The target was the structural protein MipA from Moraxellaceae.

Target sequence: MVGTSYMRITPYGGFKAQVETDALGRSDGTSAKVAHLSRFKAMDDKITIYPELGLQWYNDKYNNYYFGVSEQESRRTGIKAYNADSSITPYVNVSASYAISPRWSAFISQHLEYLSDEQKDSPLVDNRVDSKTKIGFNYQF

Starting antibody Fv, numbered sequentially along each chain, with heavy- and light-chain residues marked HC and LC and target residues left unmarked: VH: QVQLQESGPGLVKPSETLSLTCSVSGASVNDDIWIWIRQPAGKGLEWIGRFLQGWPPNYNPSLRSRVTMSVDTSKNQFSLKLTSVTAADTAVYYCARDNGFDFGGAGPAYWGQGTLVTVSS VL: DIQMTQSPATLSASVGDRVSITCRASQSVGSFLAWYQQKPGKAPKLLIYKADSLQSGVPSRFSGSGSGSEFTLTISSLQPDDFAIYYCQQSRFDHDTFGQGTKVEIK

Computed backbone of the complex, before any changes:
Amino acid sequence: MVGTSYMRITPYGGFKAQVETDALGRSDGTSAKVAHLSRFKAMDDKITIYPELGLQWYNDKYNNYYFGVSEQESRRTGIKAYNADSSITPYVNVSASYAISPRWSAFISQHLEYLSDEQKDSPLVDNRVDSKTKIGFNYQF
Amino acid sequence: QVQLQESGPGLVKPSETLSLTCSVSGASVNDDIWIWIRQPAGKGLEWIGRFLQGWPPNYNPSLRSRVTMSVDTSKNQFSLKLTSVTAADTAVYYCARDNGFDFGGAGPAYWGQGTLVTVSS
Amino acid sequence: DIQMTQSPATLSASVGDRVSITCRASQSVGSFLAWYQQKPGKAPKLLIYKADSLQSGVPSRFSGSGSGSEFTLTISSLQPDDFAIYYCQQSRFDHDTFGQGTKVEIK
Repeated sequence: MVGTSYMRITPYGGFKAQVETDALGRSDGTSAKVAHLSRFKAMDDKITIYPELGLQWYNDKYNNYYFGVSEQESRRTGIKAYNADSSITPYVNVSASYAISPRWSAFISQHLEYLSDEQKDSPLVDNRVDSKTKIGFNYQF
Repeated sequence: QVQLQESGPGLVKPSETLSLTCSVSGASVNDDIWIWIRQPAGKGLEWIGRFLQGWPPNYNPSLRSRVTMSVDTSKNQFSLKLTSVTAADTAVYYCARDNGFDFGGAGPAYWGQGTLVTVSS
Repeated sequence: DIQMTQSPATLSASVGDRVSITCRASQSVGSFLAWYQQKPGKAPKLLIYKADSLQSGVPSRFSGSGSGSEFTLTISSLQPDDFAIYYCQQSRFDHDTFGQGTKVEIK
């Protein structure tokens, strides 16, 4: 993916606008988002919490790559063929990090995205809310 | 308890680059908003810039073309570089941490003790 | 550019006096205004943030008021420890601006 972004810290929070496109020709899809981010400290500055609220746009090529079923794929798998249009989806992400040491931190992230009709109607999708949890550690070289 | 200590050369020649480092204890440089401020002798305070790792910095427009701020996570330090200095850049330089309650708007709450940088031939 | 103008430049007062310092912004800064105290040879100390919120550890004789473009720092009963230079600072925009300072000195 190749893209450009604009990000700013303001007294009203962090703002992000981003456009990405597939430069390698796999999907030829394009996505864009706008988001507001907040940042809070807890537990005597040991925990940092990053709520993010945004809107994600996906073009038809992107949605067909991930949610579409071509006629060839339908014949191979028995799954119903599906062609998706562009979509806009709201999302919320909450990340938290815990400082173990100056070089080590642990994090957890919960992402919830409310899928559009174009994505939900795919035979590959069984739930309107896409929920993802990430847990991990960061080491700073 | 968060503590900040400025360090760097006290004397810099005109046209060269001023480089300062702020050593941080009691907090991680990756998790906070860091600020540089300066004060010429007998004069007021001048905000230089703010930095949060992973975000573009904000710099004072009058200094923007000459200022770079960065972090060194391995040493838990953040730094200021100011290029092409003149006698007008002679000042006490302070590093600081923001009050920490969002992406800003509360101002520098924790300050280092300051370090004098003199620009002279 | 945002100009922050403090008045008076110098204020002569006695212990026990009620004193007020004014900070005026050339454009509205909403409530994004802080007050600092600085003593000779020392770093500034945050007193008030968001126009009227008292920083932890700061004596309650300090208070802030105002919004938009005019702000006041008040010391209800001046103590010997309060003779210093005071600065206001706006933080509404992408760069911050300090006022020029007000010196509070012994009458």

All structures and binding effects described here were computed, not measured.

## Variant 1

In HC P56T + LC S91L, the CDR-H2 proline had rested against M7, and the CDR-L3 serine had grazed P11. The pair was a predicted upgrade to binding and was carried forward. HC T56 met Y6 and hydrogen-bonded to the M7 backbone, including a main-chain pairing, while LC L91 remained peripheral. Unlike proline, threonine offers an amide hydrogen and a hydroxyl, which probably suited this target strand.

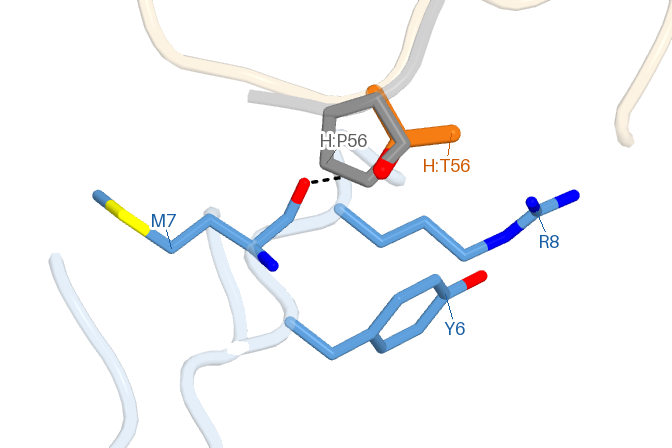
HC P56T beside target Y6, M7 and R8, with the old side chain gray, the new one orange and the target blue. Dashes in these pictures mark polar contacts in a single prediction; the text goes by what most predictions agree on, which may be fewer bonds.

## Variant 2

HC L52V+D102Q replaced a leucine lying against I9 and a CDR-H3 aspartate that touched S38 and hydrogen-bonded to R39. The variant lost much predicted affinity relative to the best design so far. HC V52 still reached I9, but HC Q102 only contacted F40, and HC R97 came near the similarly charged K41. Losing the R39 hydrogen bonds was a plausible cause.

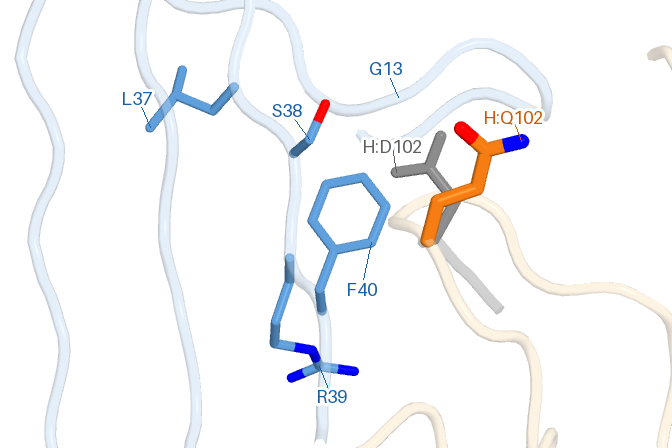
HC D102Q with target L37, S38, R39 and F40.

## Variant 3

HC I33Y+F103L + LC F93M altered an I9 contact, a ring lying across I9, G13, G14, L37–R39 and Y50, and a marginal P11 contact, respectively. The computed verdict was a severely impaired binder. No reliable pose emerged, so any cost of removing the HC F103 ring remained conjecture.

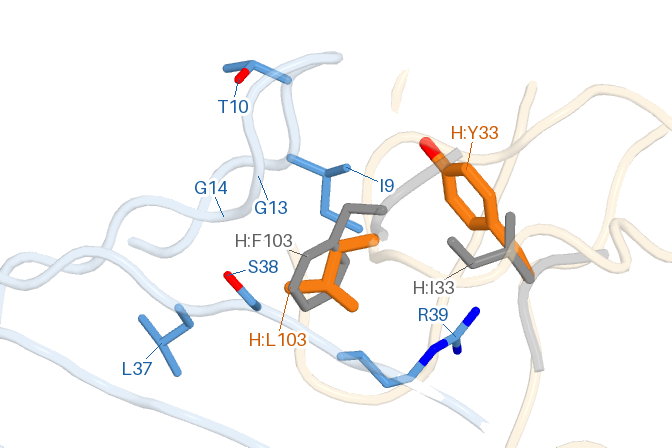
HC F103L and I33Y near target I9, G13, G14 and L37–R39.

## Variant 4

In HC W55F + LC F32Y, the tryptophan had covered M7–I9, G14 and L37, and the CDR-L1 phenylalanine P11 and Y12. The pair pushed predicted binding downward. HC F55 gave up G14, LC Y32 traded Y12 for a hydrogen bond to the P11 backbone, and HC F103 lost Y50. Reduced packing may have outweighed the new bond.

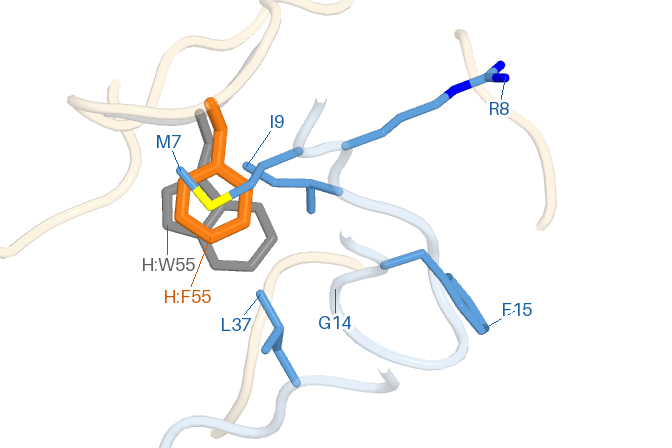
HC W55F with target M7, R8, I9, G14 and L37.

## Variant 5

HC D32Y+W55F+F103Y changed the CDR-H1 aspartate salt-bridged to R39 and K41, the tryptophan over M7–I9, and the ring across G13, G14 and L37–R39. The variant was predicted to bind more tightly and became the best design so far. HC Y32 only brushed R39, HC F55 lost G14, and HC Y103 released I9 and Y50. Several polar contacts disappeared, but HC F101 now lay against R39 and F40 and formed a backbone hydrogen bond with R39, which may have compensated. Its reuse of HC W55F also suggested that LC F32Y had been the liability in variant 4.

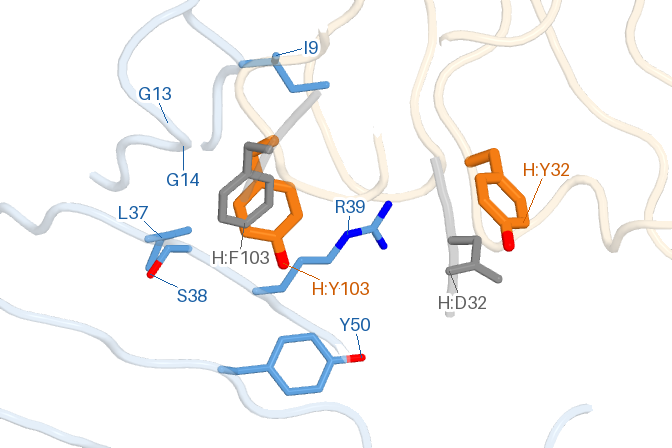
HC F103Y and D32Y near target G13, G14 and L37–R39.

## Variant 6

HC Y103S+G104I replaced that tyrosine and a glycine skimming T10, P11 and G13. The pair amounted to a major downgrade in modelled binding. HC I104 settled against I9–P11 and paired with the T10 backbone, but HC S103 abandoned G14 and L37–R39. The new contacts apparently could not replace a ring's broad coverage.

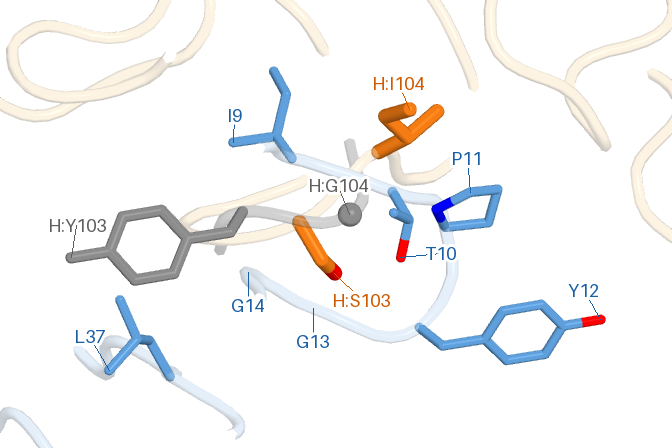
HC Y103S and G104I beside target I9–G14 and L37.

## Variant 7

HC F101L+Y103F + LC R92F changed the ring spanning R39–K41 and T48, the tyrosine over G13 and G14, and an arginine hydrogen-bonded to Y12. Predicted affinity fell sharply. HC F103 kept the tyrosine's contacts and added I9, and LC F92 leaned on Y12, but HC L101 made only glancing contact. The missing HC F101 ring was the likeliest cause.

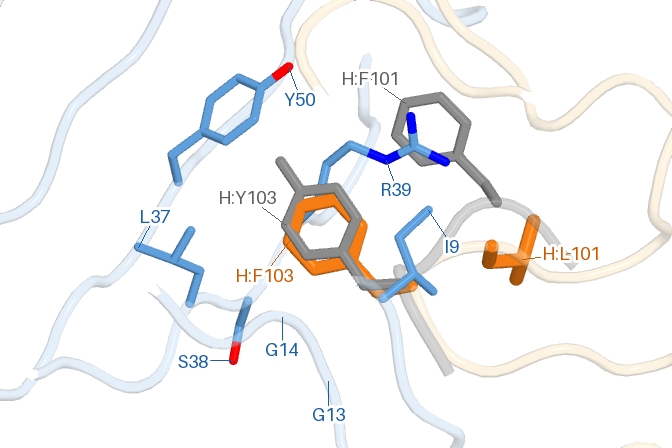
HC Y103F and F101L near target I9, G13, G14 and L37–R39.

## Variant 8

HC D102M + LC L91D+F93I involved residues that only grazed the target, the first at R39 and the others at P11. The prediction was a badly impaired binder. HC M102 reached S38 and R39, LC D91 stayed marginal, and LC I93 had no stable partner. The pose shifted, with HC F101 losing F40 and T48 and HC Y103 losing G14, suggesting that peripheral residues helped seat both rings.

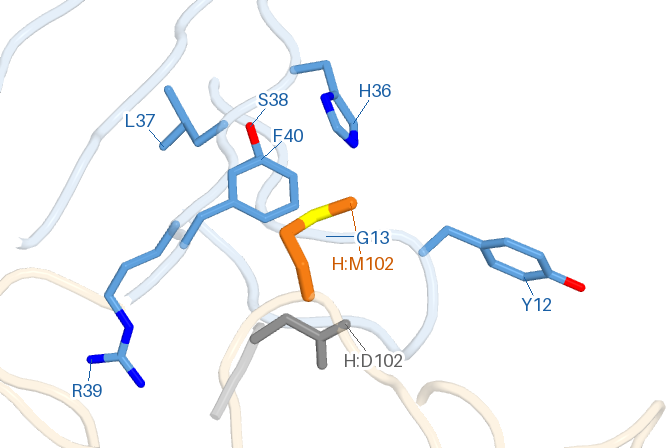
HC D102M with target Y12, G13 and L37–F40.

## Variant 9

HC I33L+D102P replaced an isoleucine against I9 and the aspartate beside R39. These substitutions drove computed binding steeply downward. HC L33 retained I9, while HC P102 contacted Y12, G13 and S38 and hydrogen-bonded to R39. However, HC F101 lost R39 and T48, perhaps because proline constrained the loop.

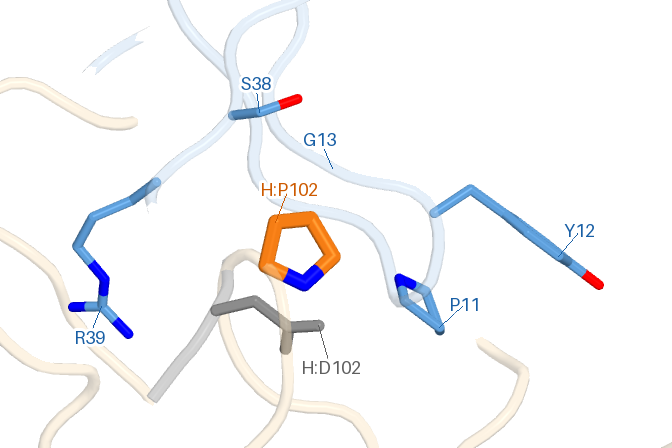
HC D102P with target Y12, G13, S38 and R39.

## Variant 10

HC D31T+D102G+Y103W altered a residue with a backbone hydrogen bond to R39, the aspartate skirting R39, and the tyrosine over G13 and G14. The variant was expected to bind far more loosely than the best design so far. Its placement was uncertain, leaving an oversized ring or a more flexible loop as untested explanations.

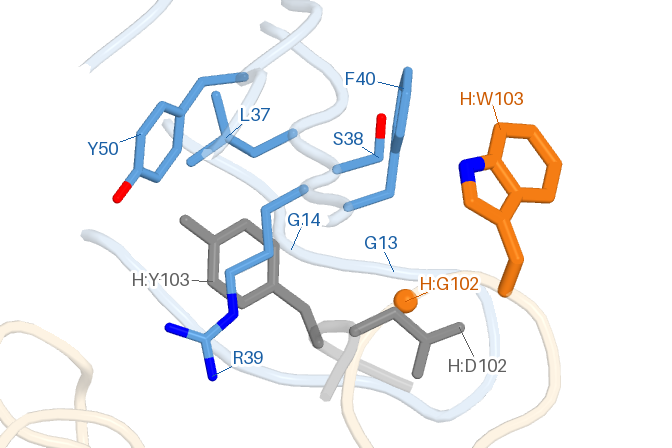
HC Y103W and D102G, laid onto the earlier pose, near target G13, G14 and L37–F40.

## Variant 11

In HC F55I+N58M, the ring had covered M7–I9 and L37, and the asparagine had lightly touched R8 and I9. The pair was a large predicted downgrade. No dependable complex was obtained, although branched isoleucine may have been a poor substitute for a flat ring.

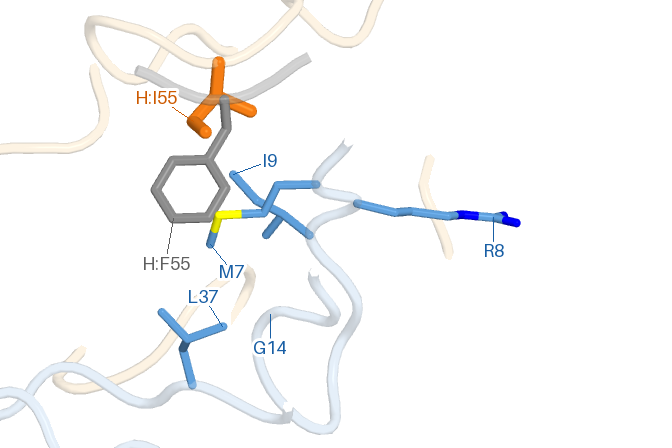
HC F55I with target M7, R8, I9, G14 and L37.

## Variant 12

HC F55Y+Y103E changed both rings bordering L37, which also covered M7–I9 and the G13–G14 pair, respectively. The variant lost most decidedly in predicted affinity and yielded no trustworthy pose. A carboxylate would plausibly be unwelcome against glycines and leucine, but the added hydroxyl could also have contributed.

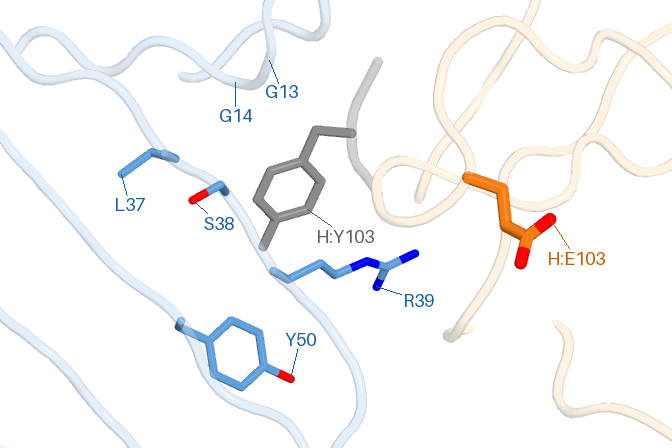
HC Y103E, laid onto the earlier pose, near target G13, G14 and L37–R39.

## Variant 13

HC F101N+Y103F + LC R92F revisited the ring on R39–K41 and T48, the tyrosine over G13 and G14, and the arginine bonded to Y12. The modelled verdict was a greatly weakened binder. HC F103 preserved the tyrosine's contacts and LC F92 met Y12, but HC N101 scarcely reached R39. As in variant 7, losing HC F101 seemed the main cost.

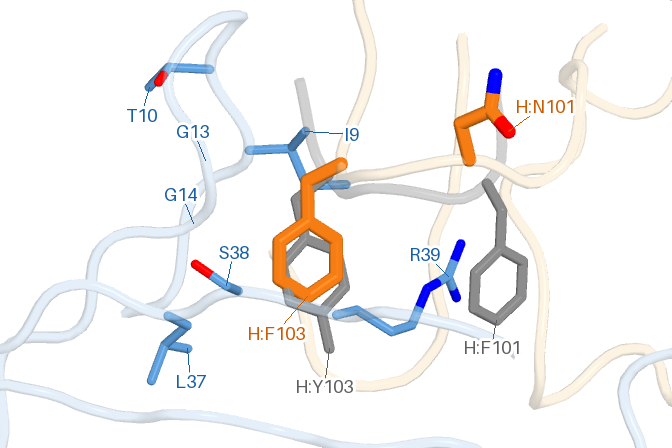
HC Y103F and F101N near target G13, G14 and L37–R39.

## Variant 14

HC D102E+Y103W + LC R92V replaced the aspartate near R39, its neighbouring tyrosine across G13, G14 and L37–R39, and the arginine at Y12. Together they sent predicted binding far downward. As with the earlier HC Y103W variant, no credible pose resulted, hinting that tryptophan was too bulky here.

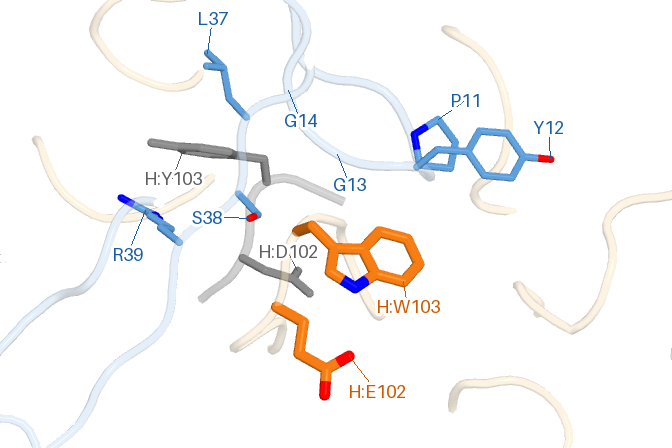
HC Y103W and D102E, laid onto the earlier pose, near target P11–G14 and L37–R39.

## Variant 15

In HC N58D + LC R92Y, the asparagine had brushed R8 and I9, and the arginine had hydrogen-bonded to Y12. The variant was predicted to bind more tightly than the best design so far and replaced it. HC D58 formed a salt bridge with R8, and LC Y92 lay against both P11 and Y12. Charge pairing and ring packing may each have helped.

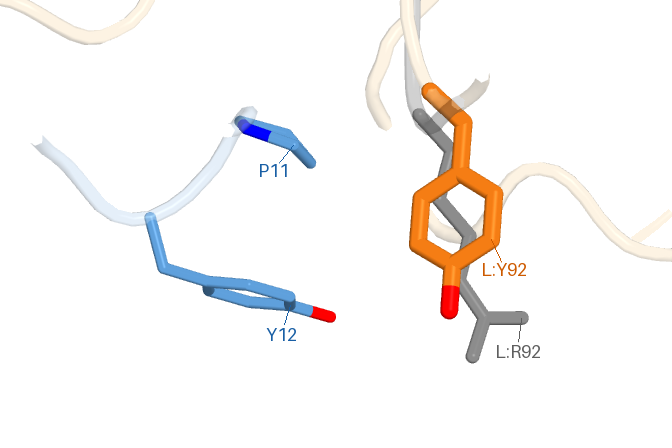
LC R92Y with target P11 and Y12.

## Variant 16

HC F101N + LC Y92W replaced the rings on R39–K41 and T48 and on P11 and Y12, respectively. The pair was a downgrade in predicted binding. HC N101 touched F40 and hydrogen-bonded to the K41 backbone but lost R39 and T48, while LC W92 lost P11. A new salt bridge between HC D31 and K41 apparently did not offset the reduced packing.

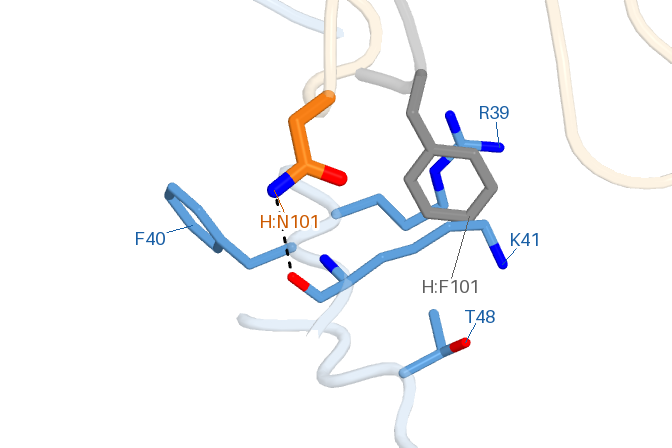
HC F101N with target R39, F40, K41 and T48.

## Final design and target preferences

Variant 15 was best overall, carrying HC D32Y+W55F+P56T+N58D+F103Y + LC S91L+R92Y. It had a confidently modelled interface and far better predicted binding than the start.

Final sequence: VH: QVQLQESGPGLVKPSETLSLTCSVSGASVNDYIWIWIRQPAGKGLEWIGRFLQGFTPDYNPSLRSRVTMSVDTSKNQFSLKLTSVTAADTAVYYCARDNGFDYGGAGPAYWGQGTLVTVSS VL: DIQMTQSPATLSASVGDRVSITCRASQSVGSFLAWYQQKPGKAPKLLIYKADSLQSGVPSRFSGSGSGSEFTLTISSLQPDDFAIYYCQQLYFDHDTFGQGTKVEIK

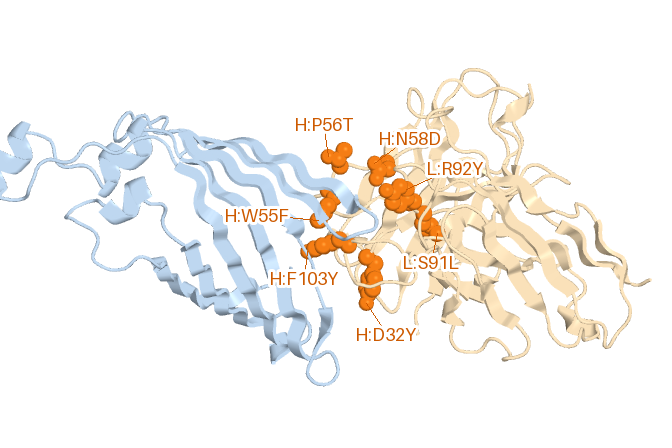
The final complex, with the target pale blue, the binder pale orange and substituted side chains as orange spheres.

Because substitutions were always combined, individual preferences remained inferences. Along the M7–I9 strand, the predictions favored phenylalanine or tryptophan at HC 55, threonine at HC 56 for backbone hydrogen bonding, and aspartate at HC 58 opposite R8, with HC I33, R50 and L52 against I9. They favored phenylalanine at HC 101 over R39–K41 and T48, tyrosine or phenylalanine at HC 103 over G13, G14 and L37–R39, and LC F32 and Y92 against P11 and Y12.

The predictions also favored retaining HC D102, which finally touched S38 and hydrogen-bonded to the R39 backbone, since every variant replacing it fared far worse. They argued against non-aromatic residues at HC 55, 101 and 103, and against tryptophan at HC 103 or LC 92.